# Designing a minibinder for LptC

The target is the LPS export ABC transporter periplasmic protein LptC from the FCB group, or possibly one domain of it.

Target sequence: MKSGRASPVSYSFGVCLSLFLATGCSPPSQPPSNHSAVPKPPDQEAWGWNTVVTRNGRKRAEVTAGHFRKFDRTLTALLDSGVTVSFYDGSGLNRVSVLTARQAEIHEDSGDMVVTGGVAVVATNGTRLETDTLRWNRETDMIKGNGRMTLRRPDGEETGEGFEASSDLKWWKMRQVSTRLGGVDSLR

Starting binder sequence: MEIIIELEVDQDNGRVRIRLSDGEDDDPEKFTPVELPLDDSSPGRFRVRFPFRGEEMEATVELR

This is the structural model for those sequences.
Amino acid sequence: MKSGRASPVSYSFGVCLSLFLATGCSPPSQPPSNHSAVPKPPDQEAWGWNTVVTRNGRKRAEVTAGHFRKFDRTLTALLDSGVTVSFYDGSGLNRVSVLTARQAEIHEDSGDMVVTGGVAVVATNGTRLETDTLRWNRETDMIKGNGRMTLRRPDGEETGEGFEASSDLKWWKMRQVSTRLGGVDSLR
Amino acid sequence: MEIIIELEVDQDNGRVRIRLSDGEDDDPEKFTPVELPLDDSSPGRFRVRFPFRGEEMEATVELR
Repeated sequence: MKSGRASPVSYSFGVCLSLFLATGCSPPSQPPSNHSAVPKPPDQEAWGWNTVVTRNGRKRAEVTAGHFRKFDRTLTALLDSGVTVSFYDGSGLNRVSVLTARQAEIHEDSGDMVVTGGVAVVATNGTRLETDTLRWNRETDMIKGNGRMTLRRPDGEETGEGFEASSDLKWWKMRQVSTRLGGVDSLR
Repeated sequence: MEIIIELEVDQDNGRVRIRLSDGEDDDPEKFTPVELPLDDSSPGRFRVRFPFRGEEMEATVELR
């Protein structure tokens, strides 16, 4: 169904026609869709979408996506076609890092955002984190992931599996860091 | 041997902590964390001690 235009059907009457006895028995211009394939539409949808996420009245993040759909029944928003998240410090005045990914899912009740697809976080101090999937929580301002991640700094690079970090990447913990053990000896 | 290396970096306090774990529980008494100052040169090598099959072992860990 299109958003309508109320076209008044103009029937110049009488004068027009002694004659139009054909009442509109025409079928609808499109038949009903088959029911097995009808998708549920989102409650809100937008392209080129941007929003500000706050906590305690201060900006925590700005989120941009090429495509946005919101489903009120589940309190879930789906973002795709390129996602950018700018994170801010506790004052809400200074951007401290930028996250990019292909898609994201926002859970409004928990404050979680799950980001997927070529995830990269670049902090203003030059630290870069790369992974396939991560979760950010608005209340804690922590990013976490269970998969492989690489953290690059101008002076080094670490790779591991399992991580958590602050959104400014000034603090991080990485599990299963790639290392070499040598000189293993029993101490009796 | 199944040893997990955890790396924790805190840039505001200028610290690096390296911790070994066997992945089963968070018993800090099994392994002693190594703390180092954060600097322009990444820390390279550490001697660590850990229990393995009833023995106390010592190894050198080299970050990659």

All structures and binding outcomes here are computed, and none has been tested by experiment.

## Arginine in place of Ala59 and Glu62

In the binder's fifth strand, Ala59 rests against the target's Val184, and Glu62 shares a backbone hydrogen bond with the target's Arg180. With two arginines, predicted binding is about the same. The binder shifts and both arginines only graze the target, while backbone bonds lost in one place are offset by others. The starting design remains the parent sequence, on which the next changes are made.

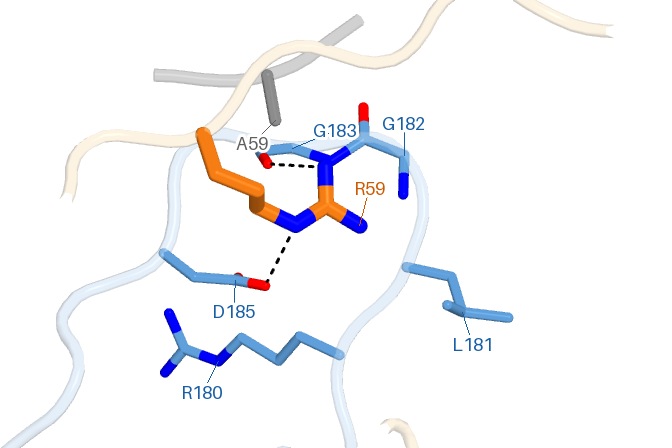
Arginine in place of Ala59 near target Arg180, Leu181 and Asp185, with the old binder overlaid on the new pose (old side chain gray, new orange, target residues blue). The close-ups each come from a single predicted structure, whose polar contacts are dashed; a bond that most other predictions lack is treated as absent in the text.

## Glutamine in place of Glu8, leucine in place of Val9, alanine in place of Val61

In the binder's first strand, Glu8 hydrogen-bonds to target Trp171 and touches Lys173, while Val9 pairs with target Trp172. Binder Val61 lies against target Thr179 and Leu181. The calculation rates this design about level with the parent sequence. It cannot place the binder reliably, however, so the tie says little, and the changes are dropped.

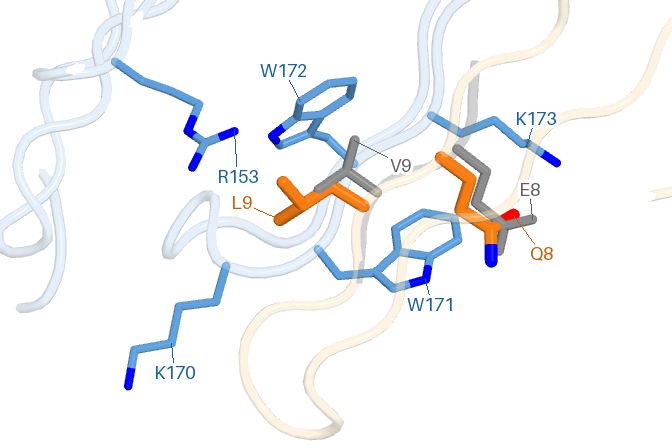
Leucine in place of Val9 and glutamine in place of Glu8, beside target Trp171, Trp172 and Lys173.

## Tryptophan in place of Leu38

Leu38, in a binder loop, just brushes the target's Arg153. Tryptophan leaves predicted binding essentially unchanged. It does settle against Arg153, as aromatic rings often do with arginine, but the contact apparently adds little and the change is not kept.

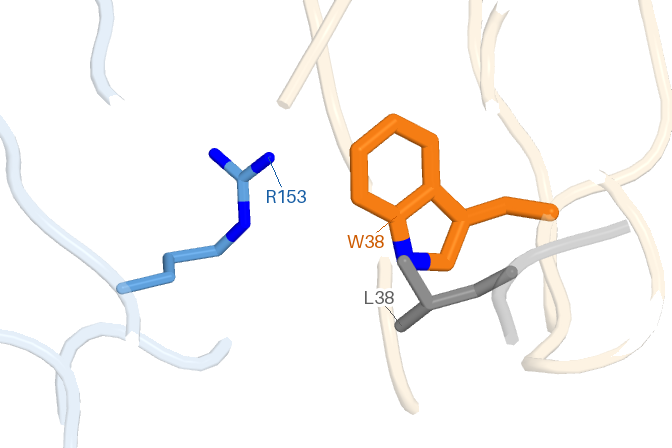
Tryptophan in place of Leu38, with target Arg153.

## Alanine in place of Ser21

Ser21, in the binder's second strand, has no lasting contact with the target. The alanine design is a better predicted binder and becomes the parent sequence. Alanine makes no contact either, so the effect is probably indirect. Elsewhere, binder Leu7 moves from target Glu158 to Trp172, and binder Asp40 no longer sits near the like-charged target Asp155.

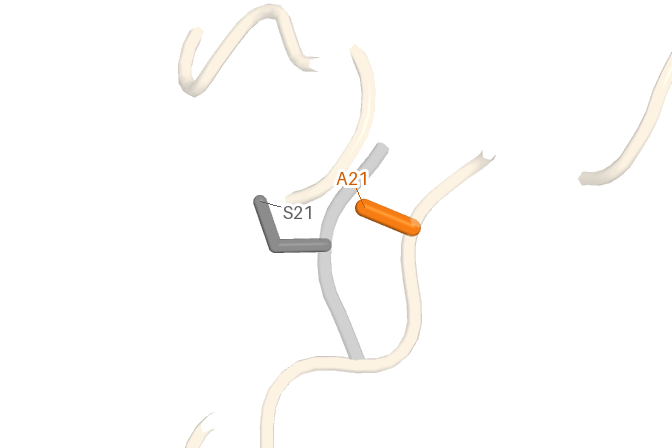
Alanine in place of Ser21, with no target residue close enough to draw.

## Serine in place of Thr60

Thr60, in the binder's fifth strand, rests on target Gly182 and bonds to its backbone. Serine is strongly disfavored by the calculation, and no dependable pose emerges. Threonine's branched side chain suits a strand, so losing its methyl group may loosen this pairing. Thr60 stays.

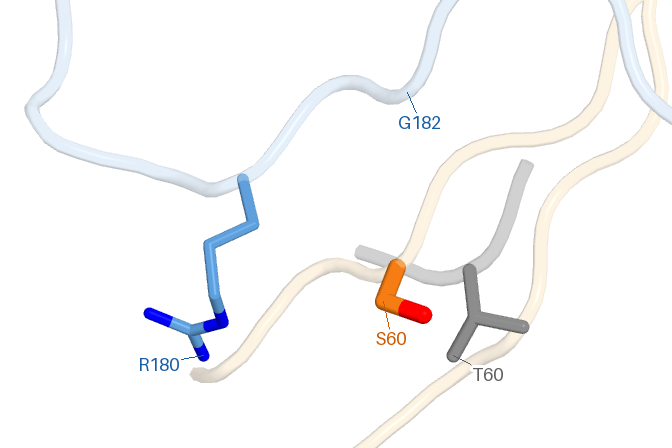
Serine in place of Thr60, near target Arg180 and Gly182.

## Arginine in place of Glu2, valine in place of Ile5

Binder Glu2 has no regular partner on the target. First-strand Ile5 makes backbone bonds to target Gln176 and Val177 and nestles among Val177, Thr179 and Leu181. The calculation favors the pair, and both changes are carried forward. Val5 keeps the side-chain contacts, though not the bond to Gln176, which Arg2 now skims. The smaller branched residue seems sufficient, but neither change can be credited alone.

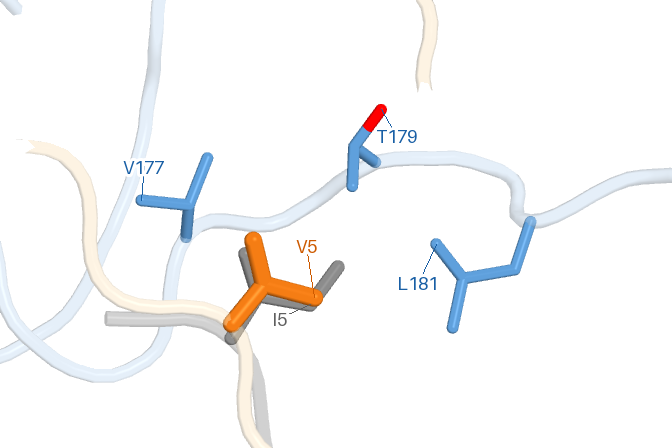
Valine in place of Ile5, among target Val177, Thr179 and Leu181.

## Lysine in place of Arg2 and Glu8

Binder Arg2 lightly touches target Gln176, and binder Glu8 meets target Trp171 and Lys173. This design is a much poorer predicted binder and is set aside. Lys2 makes no lasting contact, while Lys8 loses the hydrogen bond to Trp171 and puts a positive charge beside Lys173. Position 8 is the likelier cause, although it is not tested separately.

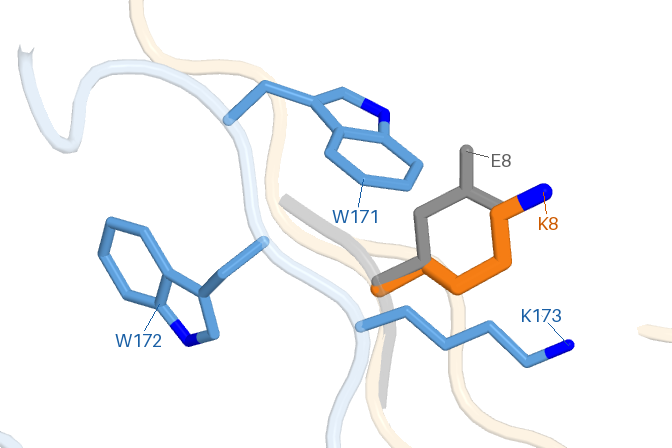
Lysine in place of Glu8, beside target Trp171, Trp172 and Lys173.

## Asparagine in place of Asp10, leucine in place of Gln11, phenylalanine in place of Pro43

Binder Asp10 leans on target Trp171. In the following loop, Gln11 hydrogen-bonds to target Asn125 and pairs with Lys170, while Pro43, in another binder loop, stays clear of the target. Together the changes are disfavored by the calculation and are discarded. Asn10 still touches Trp171, and Phe43 finds no partner. Leu11 reaches target Trp172 but cannot bond to Asn125, a possible source of the loss.

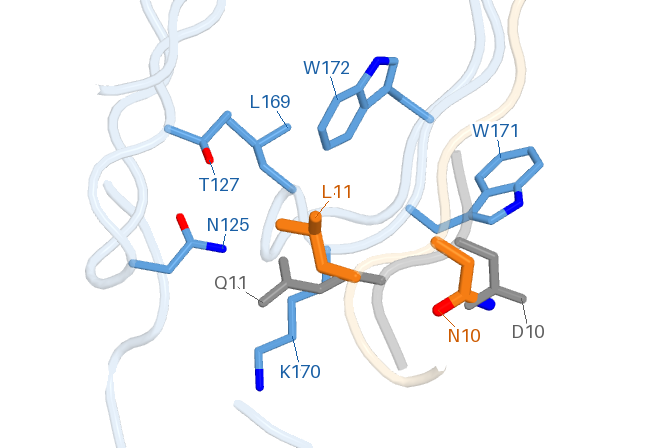
Leucine in place of Gln11 and asparagine in place of Asp10, near target Asn125, Lys170, Trp171 and Trp172.

## Leucine in place of Gln11

Here only binder Gln11, the partner of target Asn125 and Lys170, is changed. The result is a poorer predicted binder, so glutamine stays. Leucine again trades the Asn125 bond for contact with target Trp172, which binder Leu7 loses. In this parent sequence, the nonpolar contact apparently does not repay what is given up.

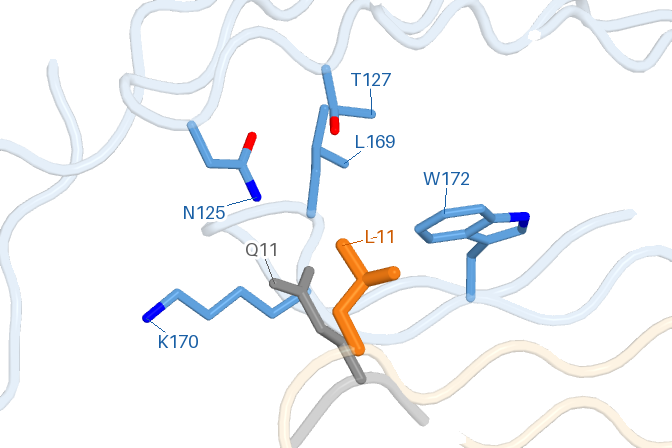
Leucine in place of Gln11, near target Asn125, Lys170 and Trp172.

## Proline in place of Ser42, isoleucine in place of Met57

Binder loop residue Ser42 makes no consistent target contact, while fifth-strand Met57 lies along target Asp185 and Ser186. The calculation heavily disfavors this design, which is dropped. No reliable pose is found. Isoleucine may fit less well than flexible methionine, but the proline could also contribute.

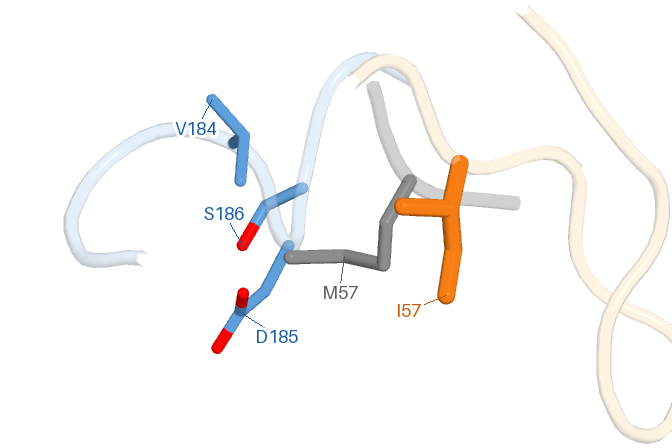
Isoleucine in place of Met57, beside target Val184, Asp185 and Ser186.

## Glutamine in place of Asp10, threonine in place of Asp12

Binder Asp10 touches target Trp171, and Asp12, in the adjoining loop, forms a salt bridge with target Lys170. Replacing both gives a far poorer predicted binder, and the parent sequence stands. The binder's position becomes uncertain. Removing two negative charges near Lys170 is a plausible cause, though their separate roles are unresolved.

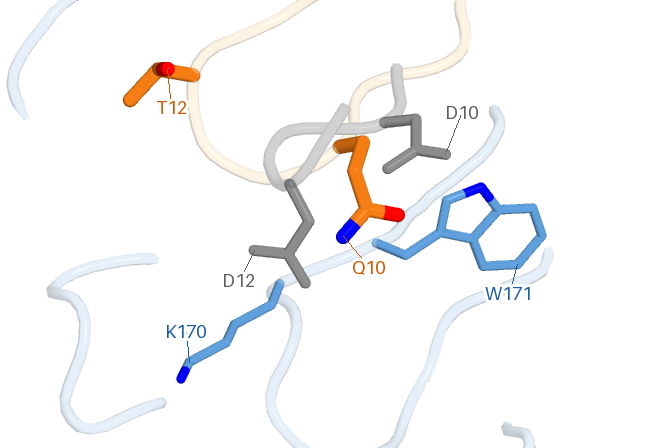
Glutamine in place of Asp10 and threonine in place of Asp12, with target Lys170 and Trp171.

## Valine in place of Leu7, tyrosine in place of Leu36, phenylalanine in place of Pro43

Binder Leu7, in the first strand, pairs with target Met174 and touches Glu158 and Trp172. Third-strand Leu36 and loop residue Pro43 have no regular target partners. This combination is a better predicted binder and becomes the parent sequence. Val7 keeps the Met174 and Trp172 contacts and exchanges Glu158 for target Val177, while neither aromatic residue engages the target. Valine's preference for strands may help, but the three changes share the credit.

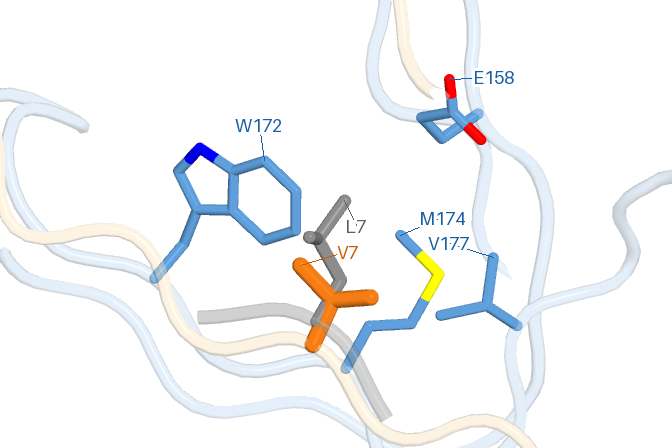
Valine in place of Leu7, among target Glu158, Trp172, Met174 and Val177.

## Asparagine in place of Asp10, leucine in place of Gln11

In the updated parent sequence, binder Asp10 still touches target Trp171, and Gln11 still bonds to target Asn125 and Lys170. The calculation disfavors the pair, and it is not retained. As before, Asn10 keeps its contact while Leu11 gives up Asn125 for target Trp172, suggesting the same unprofitable exchange.

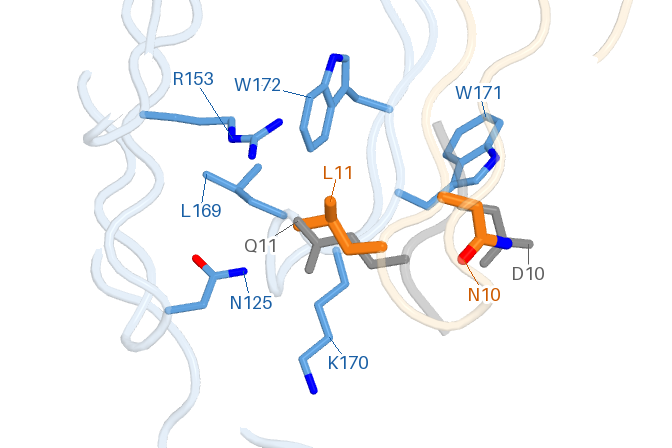
Leucine in place of Gln11 and asparagine in place of Asp10, with target Asn125, Lys170, Trp171 and Trp172.

## Leucine in place of Gln11, proline in place of Ser42

Binder Gln11 holds its bonds to target Asn125 and Lys170, and binder Ser42 remains without a partner. This design is favored by the calculation, and both changes pass into the parent sequence. Leu11 and Pro42 both lie against target Trp172, and neighboring binder Ser41 gains a hydrogen bond to target Asp155. Proline may hold its loop against the target, outweighing the lost Asn125 bond. It is not tested alone, so leucine may be either helpful here or merely tolerated.

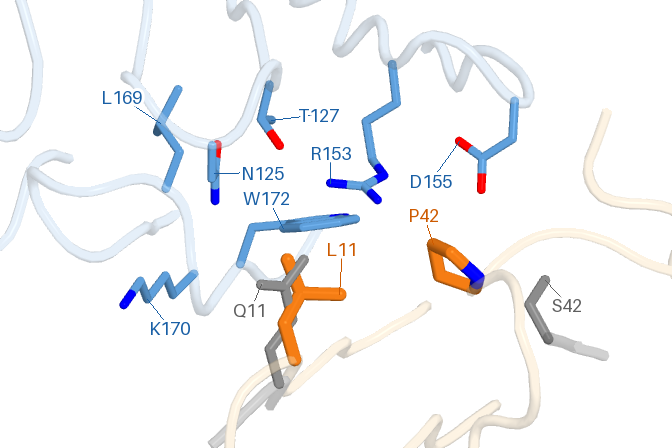
Leucine in place of Gln11 and proline in place of Ser42, near target Asn125, Asp155, Lys170 and Trp172.

## Glutamine in place of Glu8, tyrosine in place of Asp10, histidine in place of Arg64

Binder Glu8 and Asp10 both touch target Trp171, and the binder's terminal Arg64 has a backbone bond to target Glu157. The design is a much poorer predicted binder, and none of its changes is kept. The calculation settles on no trustworthy pose. Losing two acids near target Lys170 and Lys173 may be responsible, as may the bulky tyrosine or the histidine.

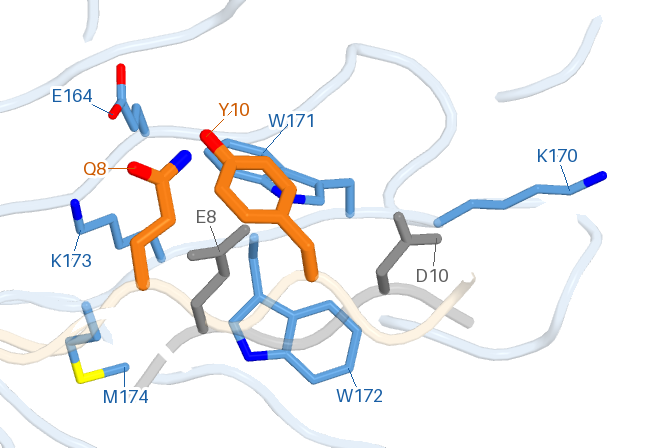
Glutamine in place of Glu8 and tyrosine in place of Asp10, overlaid on the parent sequence's pose near target Lys170, Trp171 and Lys173.

## Glutamine in place of Glu58

Glu58, in the binder's fifth strand, pairs through its backbone with target Asp185. Glutamine makes no appreciable difference to the calculation and is not adopted. It preserves that bond and touches target Leu187, suggesting that charge matters little here.

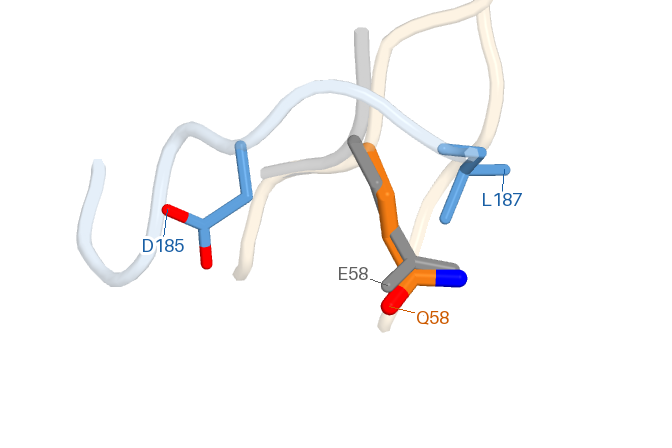
Glutamine in place of Glu58, with target Asp185 and Leu187.

## The resulting design and what the predictions favor

The best design is the one that introduced Leu11 together with Pro42. It is a far better predicted binder than the start, with a confidently modelled interface, and also carries Arg2, Val5, Val7, Ala21, Tyr36 and Phe43.

Final binder sequence: MRIIVEVEVDLDNGRVRIRLADGEDDDPEKFTPVEYPLDDSPFGRFRVRFPFRGEEMEATVELR

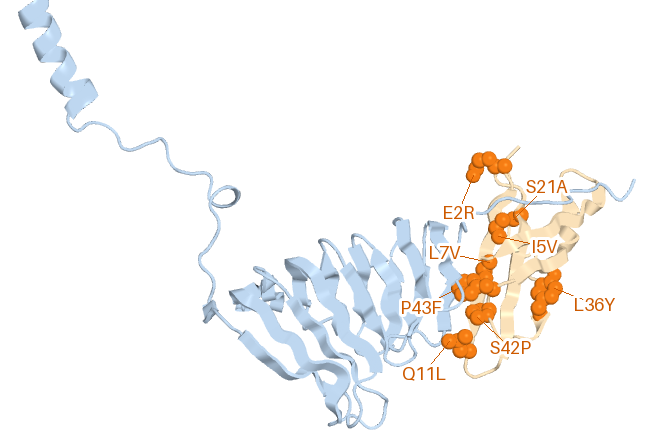
The final complex, with the target pale blue, the binder pale orange and side chains that differ from the start as orange spheres.

The predictions favor a binder that pairs backbones with two stretches of the target: its first strand and adjoining loop with Lys170 through Val177, and its fifth strand with Thr179 through Leu187. Valines at binder positions 5, 7 and 9 supply compact nonpolar contacts to target Leu181, Val177 and Trp172. On the fifth strand, threonine is preferred to serine at position 60, and Met57 is best left alongside target Asp185 and Ser186.

Near target Lys170, Trp171 and Lys173, the predictions favor keeping the binder's acidic Glu8, Asp10 and Asp12, although none is tested alone. Lysine at position 8 looks especially risky. Binder Leu11 and Pro42 cover target Trp172 together, while Ser41 bonds to target Asp155 and Phe43 now lies against target Arg153 and Asp155 through Glu157. Avoid leucine at position 11 without that proline, since every such design is a poorer predicted binder than its parent sequence.